Mutating a nanobody against a cyclic phosphodiesterase-like protein

The target, a cyclic phosphodiesterase-like protein from Verrucomicrobiota: MTEHDPTAVLAYWLIPAEPTRSFFSSLIKELSERFDAPLFEPHLTIYSTSKGDQDAAEVLGRTFSVCEPFRLTVRDIEHSDELTKTLFVQFEPDRRLSEASDALRRASDRIDEYELNPHLSLIYQKIDPAVKSEVANSITLPFAEVTFDLAKAIVSPAQIKSRKDVEAWRVLAARPLRPHQVQ

The starting nanobody, numbered sequentially along its chain: QVQLVESVGGLVQPGDSLRLSCAASGPTLDSYSFAWFRQVPGKEREFVSHIYPQGFTLYADSVEGRFTISRDSAKRTVYLQMNTLAPEDTAAYYCAAHRRLLASPKVEGYWGSWGQGTLVTVSS

Modelled complex:
């Protein structure tokens, strides 16, 4: 995908902190092997918009210059017939996350509101509905909360229709979130 | 593949503590989950505790707060610290190992490698 594709999307991701990132990476790898699906970095999309002339690194810097990690509560494992929501971790709504999403919109000079649905995909693949339901029920998450400590800006195809689209994701910029340490 | 050997158990009094260990051997142990199960004669094995490669832990409701699972990667050993033991904790304790995350950790049939078990008796 080229930076001049008028259908490209600029997406902003939060990345889980360790050890949760490694857990999700391992789970994504197991699902990828079982269902012949692409590998990808575990992430939560907090905002996306049509790609234009935005300086993504500058937008990240302005939005997250003084920002602690996000802690999101896991609601459940969900699935659907949509490829971009094949099988995913659903998180409870979070006010700080919504405010960050809106801050990214404003820093991108956009007016239209973004509908935030905080989730983390585990696989992008067409799977028989009965098998997908069985897989969803077989997953145990040994944590009730996920901390996200890294933000990234990503160039993505506007639609995710196949492995090729997932594999076209390219990191433009990344910014760590400052951990809050209390003794 | 992975071989597991539990430490010698014991006979203890109610309220006592006991630490079990499980020596593991085999390739790529850092990628394995480990668990403890226990079995009272005449009953099915029941889940006690689980530790993931990433360090997350799970416990059965009946032992949570009293038992602690841990691992020492350098010594290739998994531990079960059992505190505040009661007569109902009397059982054969088994160490188990598994590499997959897509199996229910509480279901005996998903664990591929097992130790031979060790008896813990808490006097009544």
């Amino acid at each position: 995908m080229t930076e001049h594709d008028p259908t490209a999307v600029l997406a902003y991701w939060l990345i889980p902190a360790e050890p949760t990132r490694s857990f999700f990476s391992s789970l994504i790898k197991e699902l990828s092997e079982r269902f012949d699906a692409p590998l990808f970095e575990p992430h939560l999309t907090i905002y996306s918009t049509s790609k234009g002339d935005q300086d993504a690194a500058e937008v990240l810097g302005r939005t997250f210059s003084v920002c602690e990690p996000f802690r999101l509560t896991v609601r459940d494992i969900e699935h659907s017939d949509e490829l971009t929501k094949t099988l995913f971790v659903q998180f409870e709504p979070d006010r700080r996350l919504s405010e960050a999403s809106d801050a990214l919109r404003r820093a991108s000079d956009r007016i239209d509101e973004y509908e935030l649905n905080p989730h983390l995909s585990l696989i992008y693949q067409k799977i028989d509905p009965a098998v997908k339901s069985e897989v969803a029920n077989s997953i145990t998450l040994p944590f009730a909360e996920v901390t996200f400590d890294l933000a990234k800006a990503i160039v993505s195809p506007a639609q995710i229709k196949s492995r090729k689209d997932v594999e076209a994701w390219r990191v433009l910029a990344a910014r760590p979130l400052r951990p809050h340490q209390v003794q | 593949q992975v071989q597991l050997v539990e430490s010698v158990g014991g006979l203890v009094q109610p309220g006592d503590s006991l630490r079990l260990s499980c020596a593991a051997s085999g390739p790529t142990l850092d990628s394995y989950s480990f668990a403890w199960f226990r079995q009272v004669p005449g009953k099915e094995r029941e889940f006690v505790s689980h530790i993931y490669p990433q360090g997350f832990t799970l416990y059965a409701d009946s032992v949570e707060g009293r038992f602690t699972i841990s691992r020492d990667s350098a010594k290739r050993t998994v531990y079960l610290q059992m505190n505040t033991l009661a007569p109902e904790d009397t059982a054969a304790y088994y160490c188990a190992a598994h590499r997959r995350l897509l199996a229910s950790p509480k279901v005996e049939g998903y664990w591929g490698s097992w130790g031979q078990g060790t008896l813990v008796t808490v006097s009544s």

All structures and binding outcomes here are computed, and none has been checked by experiment.

In the nanobody's CDR2, Tyr52 rests on target Phe23 and Pro142, while Thr57 has no stable contact. In CDR3, Arg100 lies against target Glu30 and Ser104 grazes Ser138. What follows from Tyr52→Ile + Thr57→Tyr + Arg100→Asn + Ser104→Asn?

Result: The predicted effect is strongly negative, so the starting design remains the incumbent, the best so far. No reliable pose emerges, and losing the ring at 52 is only one possible cause.

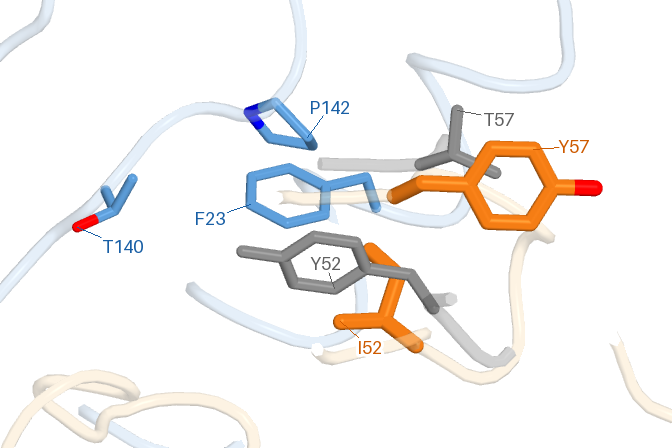
Tyr52→Ile + Thr57→Tyr near target Phe23, Thr140 and Pro142, with old side chains gray, new ones orange and target residues blue. The close-ups each come from a single predicted structure, whose polar contacts are dashed; only those that persist from model to model count as bonds in the text.

Binder Leu101 nestles against the target helix at Phe23, Ser26 and Leu27, its backbone hydrogen-bonded to Glu30. Binder Pro105 meets Thr140. How does Leu101→Phe + Pro105→Ser fare?

Result: By the model, this variant is less likely to bind, and it is dropped. Phe101 loses Ser26, Ser105 leaves Thr140, and binder Leu58 shifts from Pro142 to Thr140. Removing proline may loosen CDR3, though neither mutation is isolated.

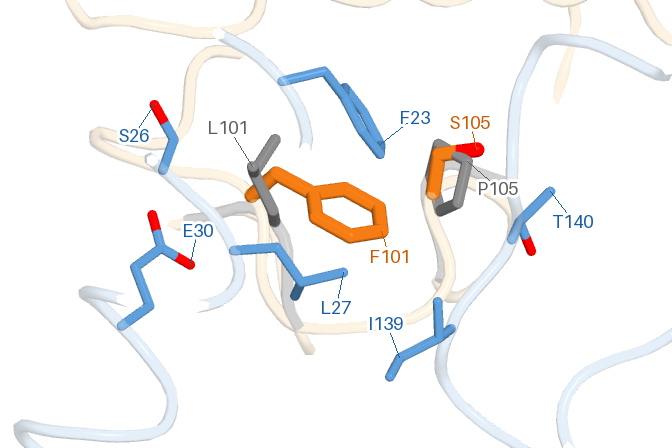
Leu101→Phe + Pro105→Ser with target Phe23, Ser26, Leu27, Glu30 and Thr140.

Binder Gln54 touches target Ser22 and Phe23 and hydrogen-bonds to Ser26, while Phe56 covers Pro19, Thr20, Phe23, Pro142 and Phe143. Binder Arg99 brushes Glu30, and Leu102 sits among Leu27, Glu30, Leu31 and Ile139. What about Gln54→Val + Phe56→Thr + Arg99→Tyr + Leu102→Tyr?

Result: Predicted binding falls steeply, and the incumbent stays. The model finds no convincing pose. Threonine may cover too little hydrophobic surface, or tyrosine may crowd the site at 102.

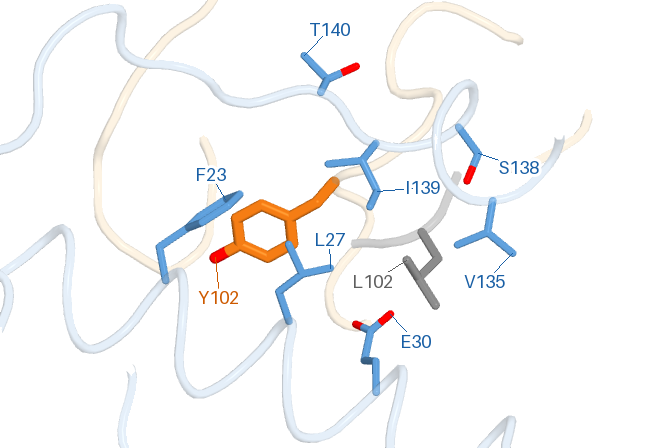
Leu102→Tyr, overlaid on the incumbent's pose, near target Leu27, Glu30 and Ile139.

Binder Ser31, in CDR1, has no lasting target contact, and Arg100 leans on target Glu30. What does Ser31→Glu + Arg100→Ser do?

Result: The predicted effect is positive, and both mutations carry forward. Ser100 hydrogen-bonds to Glu30, while Glu31 stays unengaged. Binder Leu102 loses its contact with Leu27 and its backbone bond to Glu30. A short hydroxyl donor may suit the carboxylate better than a flexible arginine that merely rested there, although Glu31 could contribute.

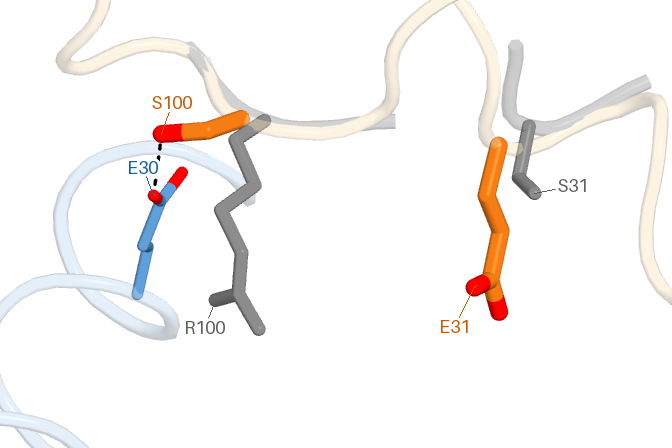
Ser31→Glu + Arg100→Ser with target Glu30.

Binder Ala103 and Ser104 only skim target Ser138, and Ser33 and His98 make no regular contact. Where does Ser33→Asn + His98→Thr + Ala103→Gly + Ser104→Lys lead?

Result: The model makes this design more likely to bind, and it becomes the incumbent. Gly103 forms a backbone-to-backbone hydrogen bond with Ser138, Lys104 brushes Asn137 and Ser138, and Asn33 and Thr98 remain unengaged. Binder Leu102 gives up its own backbone bond to Ser138, and Phe56 loses Phe23. Glycine's flexibility may let the backbones meet more comfortably, but the credit belongs to the whole set.

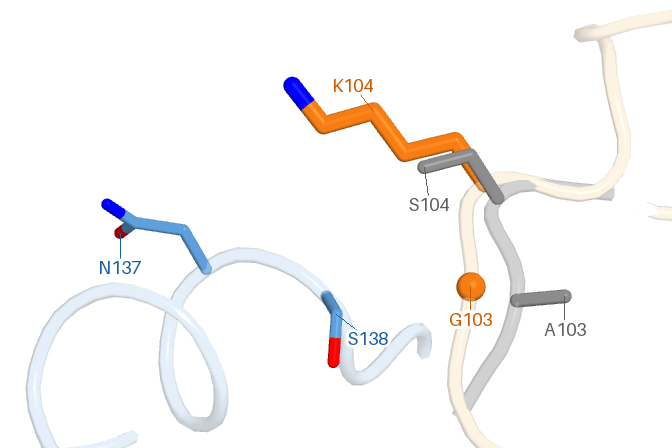
Ala103→Gly + Ser104→Lys beside target Asn137 and Ser138.

Neither Lys106 nor Trp111, both in the binder's CDR3, keeps in touch with the target. Does Lys106→Gly + Trp111→Tyr matter?

Result: The predicted effect is positive, and the pair is kept. Neither new residue engages the target, though binder Phe56 regains Phe23. The direct contacts leave the gain unexplained, and a change in loop shape is one possibility.

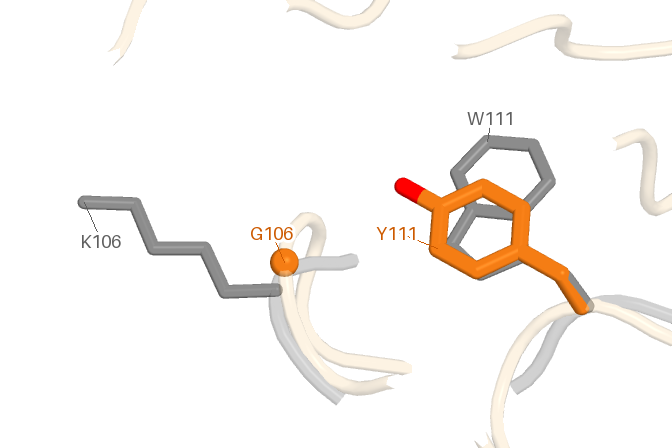
Lys106→Gly + Trp111→Tyr, with no target residue close enough to draw.

Binder Tyr52 and Phe56 share target Phe23 and Pro142, with Phe56 also reaching Pro19, Thr20 and Phe143. What comes of Tyr52→Phe + Phe56→Leu in this round?

Result: The predicted effect is neutral, so the incumbent stands. Phe52 keeps tyrosine's contacts, Leu56 loses only Thr20, and binder Leu101 slips off Phe23. The hydroxyl at 52 and the ring at 56 appear dispensable while both residues stay hydrophobic.

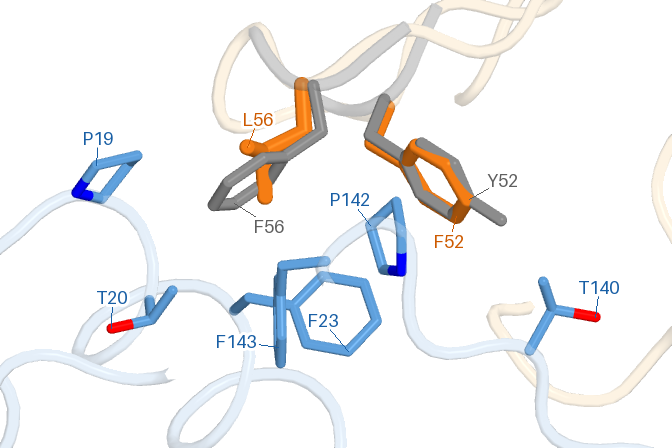
Tyr52→Phe + Phe56→Leu against target Pro19, Thr20, Phe23, Pro142 and Phe143.

Binder Ser100 hydrogen-bonds to target Glu30, and Lys104 now bonds to the backbone of Asn137. What is the effect of Ser100→Asp + Lys104→Pro?

Result: The variant is less likely to bind, by the model, and is set aside. Asp100 puts negative charge beside Glu30, and Pro104, unable to donate a hydrogen bond, only grazes Ser138. Binder Leu102 recovers Leu27 and its backbone bond to Glu30, but Leu101 loses Phe23. Repulsion and the missing Asn137 bond could both hurt.

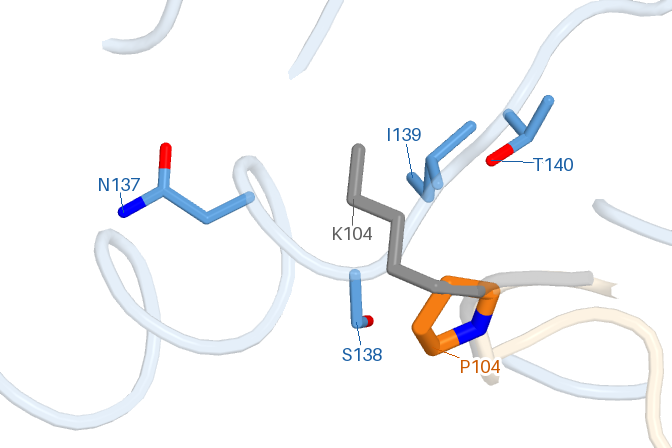
Lys104→Pro near target Asn137 and Ser138.

Binder Tyr52 lies on target Phe23 and Pro142, and Gly103 pairs with the backbone of Ser138. How does the model judge Tyr52→Gln + Gly103→Leu?

Result: The predicted effect is sharply negative, and neither mutation is retained. Both positions keep their partners, so the contacts alone do not explain it. Polar glutamine may be a poor substitute for a ring, or leucine may strain the loop.

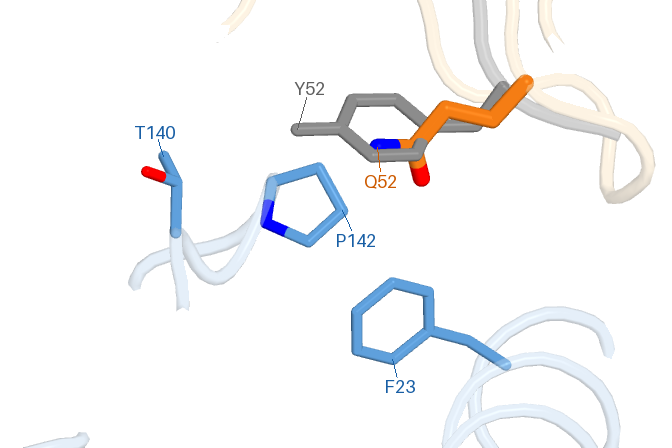
Tyr52→Gln with target Phe23, Thr140 and Pro142.

Binder Ser100 bonds to target Glu30, next to Leu101 on Phe23, Ser26 and Leu27. What happens with Ser100→Tyr + Leu101→Phe?

Result: Predicted binding is essentially unchanged, as is the incumbent. Tyr100 rests against Glu30 without the hydrogen bond, and Phe101 loses Leu27. Possibly in compensation, binder Gln54 bonds to the Ser22 backbone, and the Leu102 backbone bonds to Glu30. Phenylalanine seems tolerable at 101, which casts suspicion on Pro105→Ser in the second round.

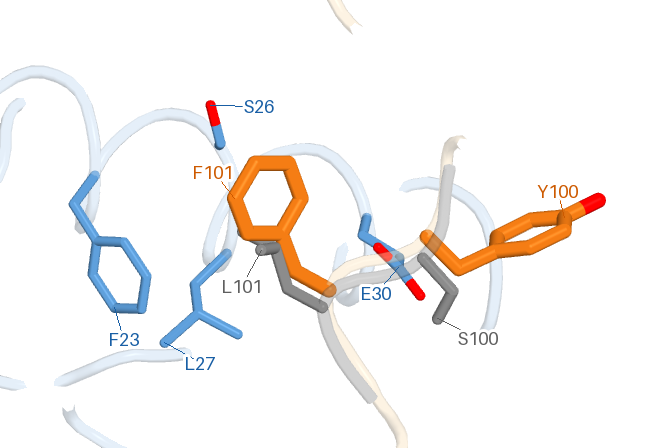
Ser100→Tyr + Leu101→Phe along target Phe23, Ser26, Leu27 and Glu30.

Binder Leu58 touches target Pro142, which Tyr52 contacts along with Phe23. What does Tyr52→Trp + Leu58→Ile bring?

Result: The variant is about as likely to bind, by the model, and is not adopted. Trp52 extends to Thr140, but Ile58 disengages and binder Phe56 loses Phe23. A larger ring apparently fits, with gains and losses perhaps cancelling.

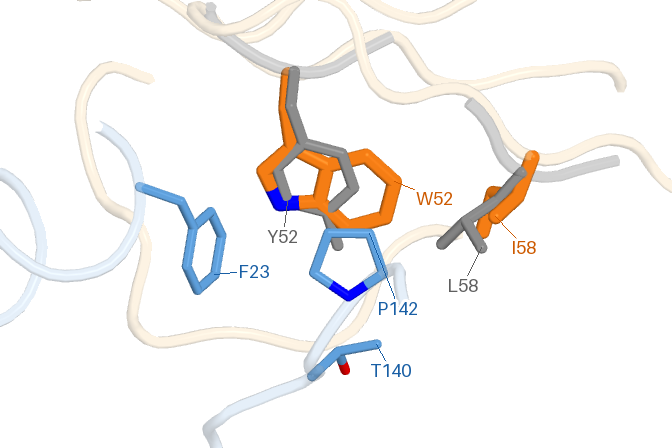
Tyr52→Trp + Leu58→Ile near target Phe23, Thr140 and Pro142.

Binder Leu101 sits against target Phe23, Ser26 and Leu27, while Gly103 bonds to Ser138. How does Leu101→Lys + Gly103→Asp turn out?

Result: The model finds binding far less likely, so the incumbent holds. Lys101 keeps leucine's contacts and hydrogen-bonds to Ser26, but binder Gln54 loses its bond there, and Asp103 loses the Ser138 bond. Placing charge among hydrophobic residues and disturbing the backbone pairing are both plausible costs.

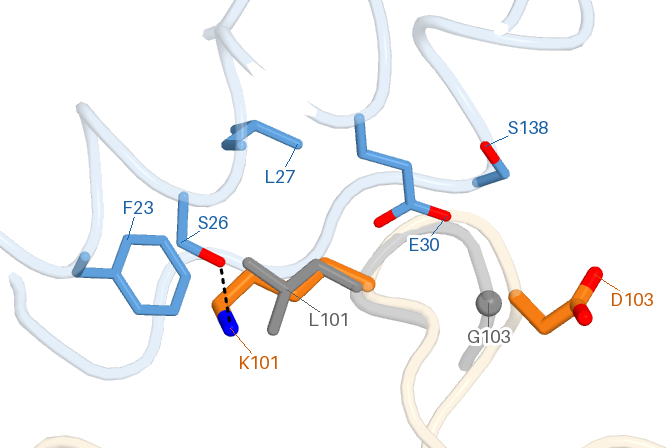
Leu101→Lys + Gly103→Asp with target Phe23, Ser26, Leu27 and Ser138.

Binder Glu31 has no stable partner, and Leu58 meets target Pro142. What should we expect from Glu31→Asp + Leu58→Glu?

Result: The predicted effect is negligible, and the pair is left behind. Asp31 stays unengaged, while Glu58 skims Thr140 and Pro142. Position 58 probably lies at the rim, where a charge can remain in water.

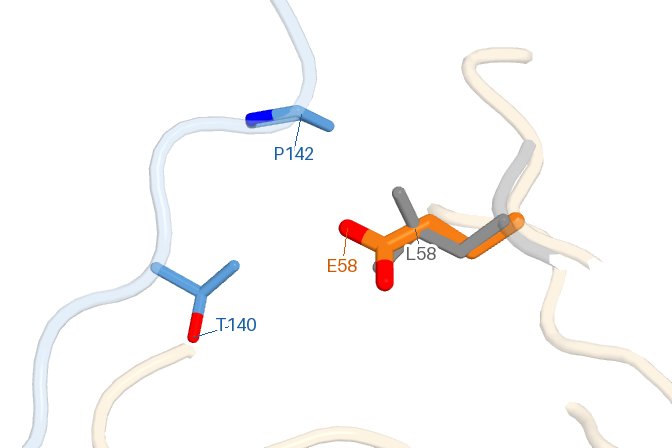
Leu58→Glu beside target Thr140 and Pro142.

Binder Tyr52 covers target Phe23 and Pro142, and Leu102 contacts Glu30, Leu31 and Ile139. Ser100 and Lys104 bond to Glu30 and Asn137, respectively. What follows from Tyr52→Arg + Ser100→Asp + Leu102→Val + Lys104→Arg?

Result: A large negative effect is predicted, leaving the incumbent in place. Arg52 adds a bond to the Thr140 backbone, and Val102 gains Ser138 and a backbone bond to Glu30. However, Val102 misses Leu31, Arg104 loses the Asn137 bond, binder Phe56 leaves Phe23, and Asp100 sits near Glu30's like charge. New bonds seem unable to offset repulsion and poorer hydrophobic packing.

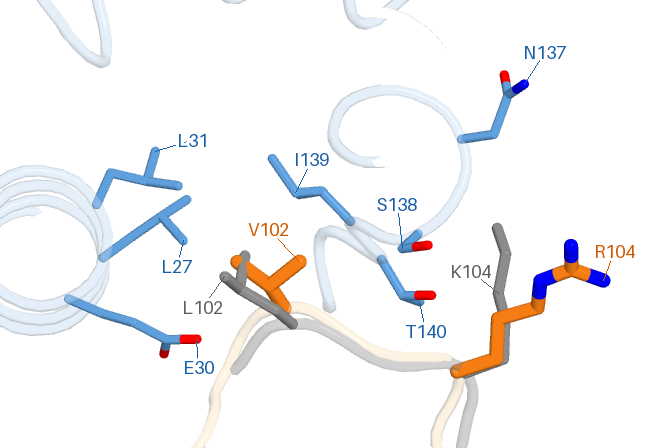
Leu102→Val + Lys104→Arg near target Glu30, Leu31, Asn137, Ser138 and Ile139.

Binder Ser100 and Gly103 hydrogen-bond to target Glu30 and Ser138, respectively. What does Ser100→Glu + Gly103→Phe do?

Result: By the model, this variant is much less likely to bind, and it is discarded. Glu100 brings negative charge to Glu30, and Phe103 loses the backbone bond. Binder Leu102 regains Leu27 and its Glu30 bond, while Leu101 loses Phe23. Repulsion at 100 and bulk at 103 probably both count against it.

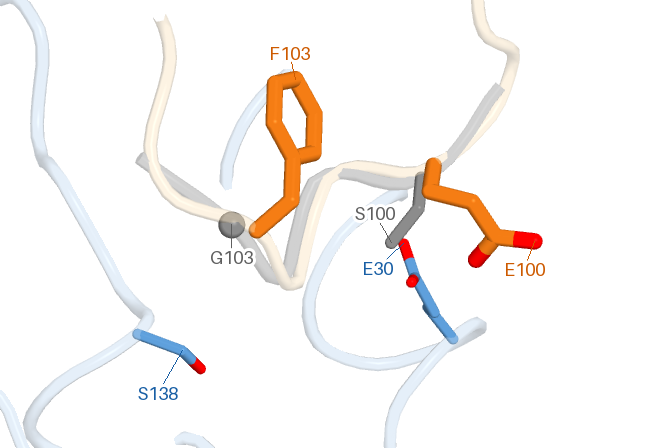
Ser100→Glu + Gly103→Phe with target Glu30 and Ser138.

The best design is the incumbent from the sixth round, carrying Ser31→Glu + Ser33→Asn + His98→Thr + Arg100→Ser + Ala103→Gly + Ser104→Lys + Lys106→Gly + Trp111→Tyr. Its interface is confidently modelled, and it is predicted to be far more likely to bind than the start.

Its sequence: QVQLVESVGGLVQPGDSLRLSCAASGPTLDEYNFAWFRQVPGKEREFVSHIYPQGFTLYADSVEGRFTISRDSAKRTVYLQMNTLAPEDTAAYYCAATRSLLGKPGVEGYYGSWGQGTLVTVSS

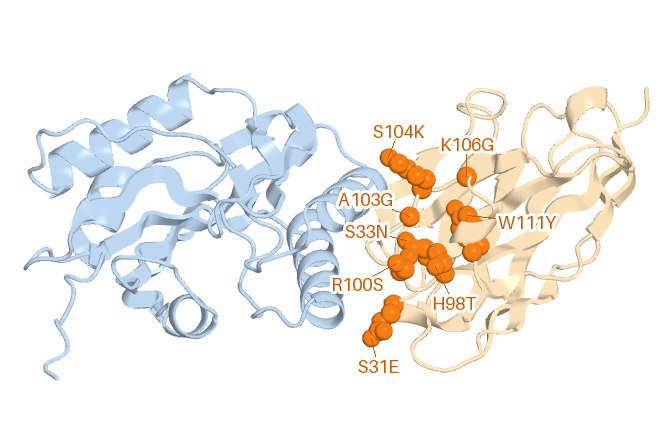
The whole final complex, with the target pale blue, the binder pale orange and side chains that differ from the start as orange spheres.

For this target, the predictions favor hydrophobic cover over Phe23, Pro142 and their neighbors: an aromatic ring at binder position 52, phenylalanine or leucine at 56 and 101, and leucine at 102 against Leu31 and Ile139. Around that core, the best design uses Gln54 for target Ser26, Ser100 for Glu30, Gly103 for the Ser138 backbone, Lys104 for the Asn137 backbone and Pro105 against Thr140. Position 58 is permissive, and CDR3 residues away from the target can still matter.

Because mutations came in groups, the warnings are inferences. The predictions argue against an acid at 100 beside target Glu30, anything larger than alanine at 103, and polar or charged replacements for the hydrophobic residues at 52, 56 and 101, even when they add a hydrogen bond.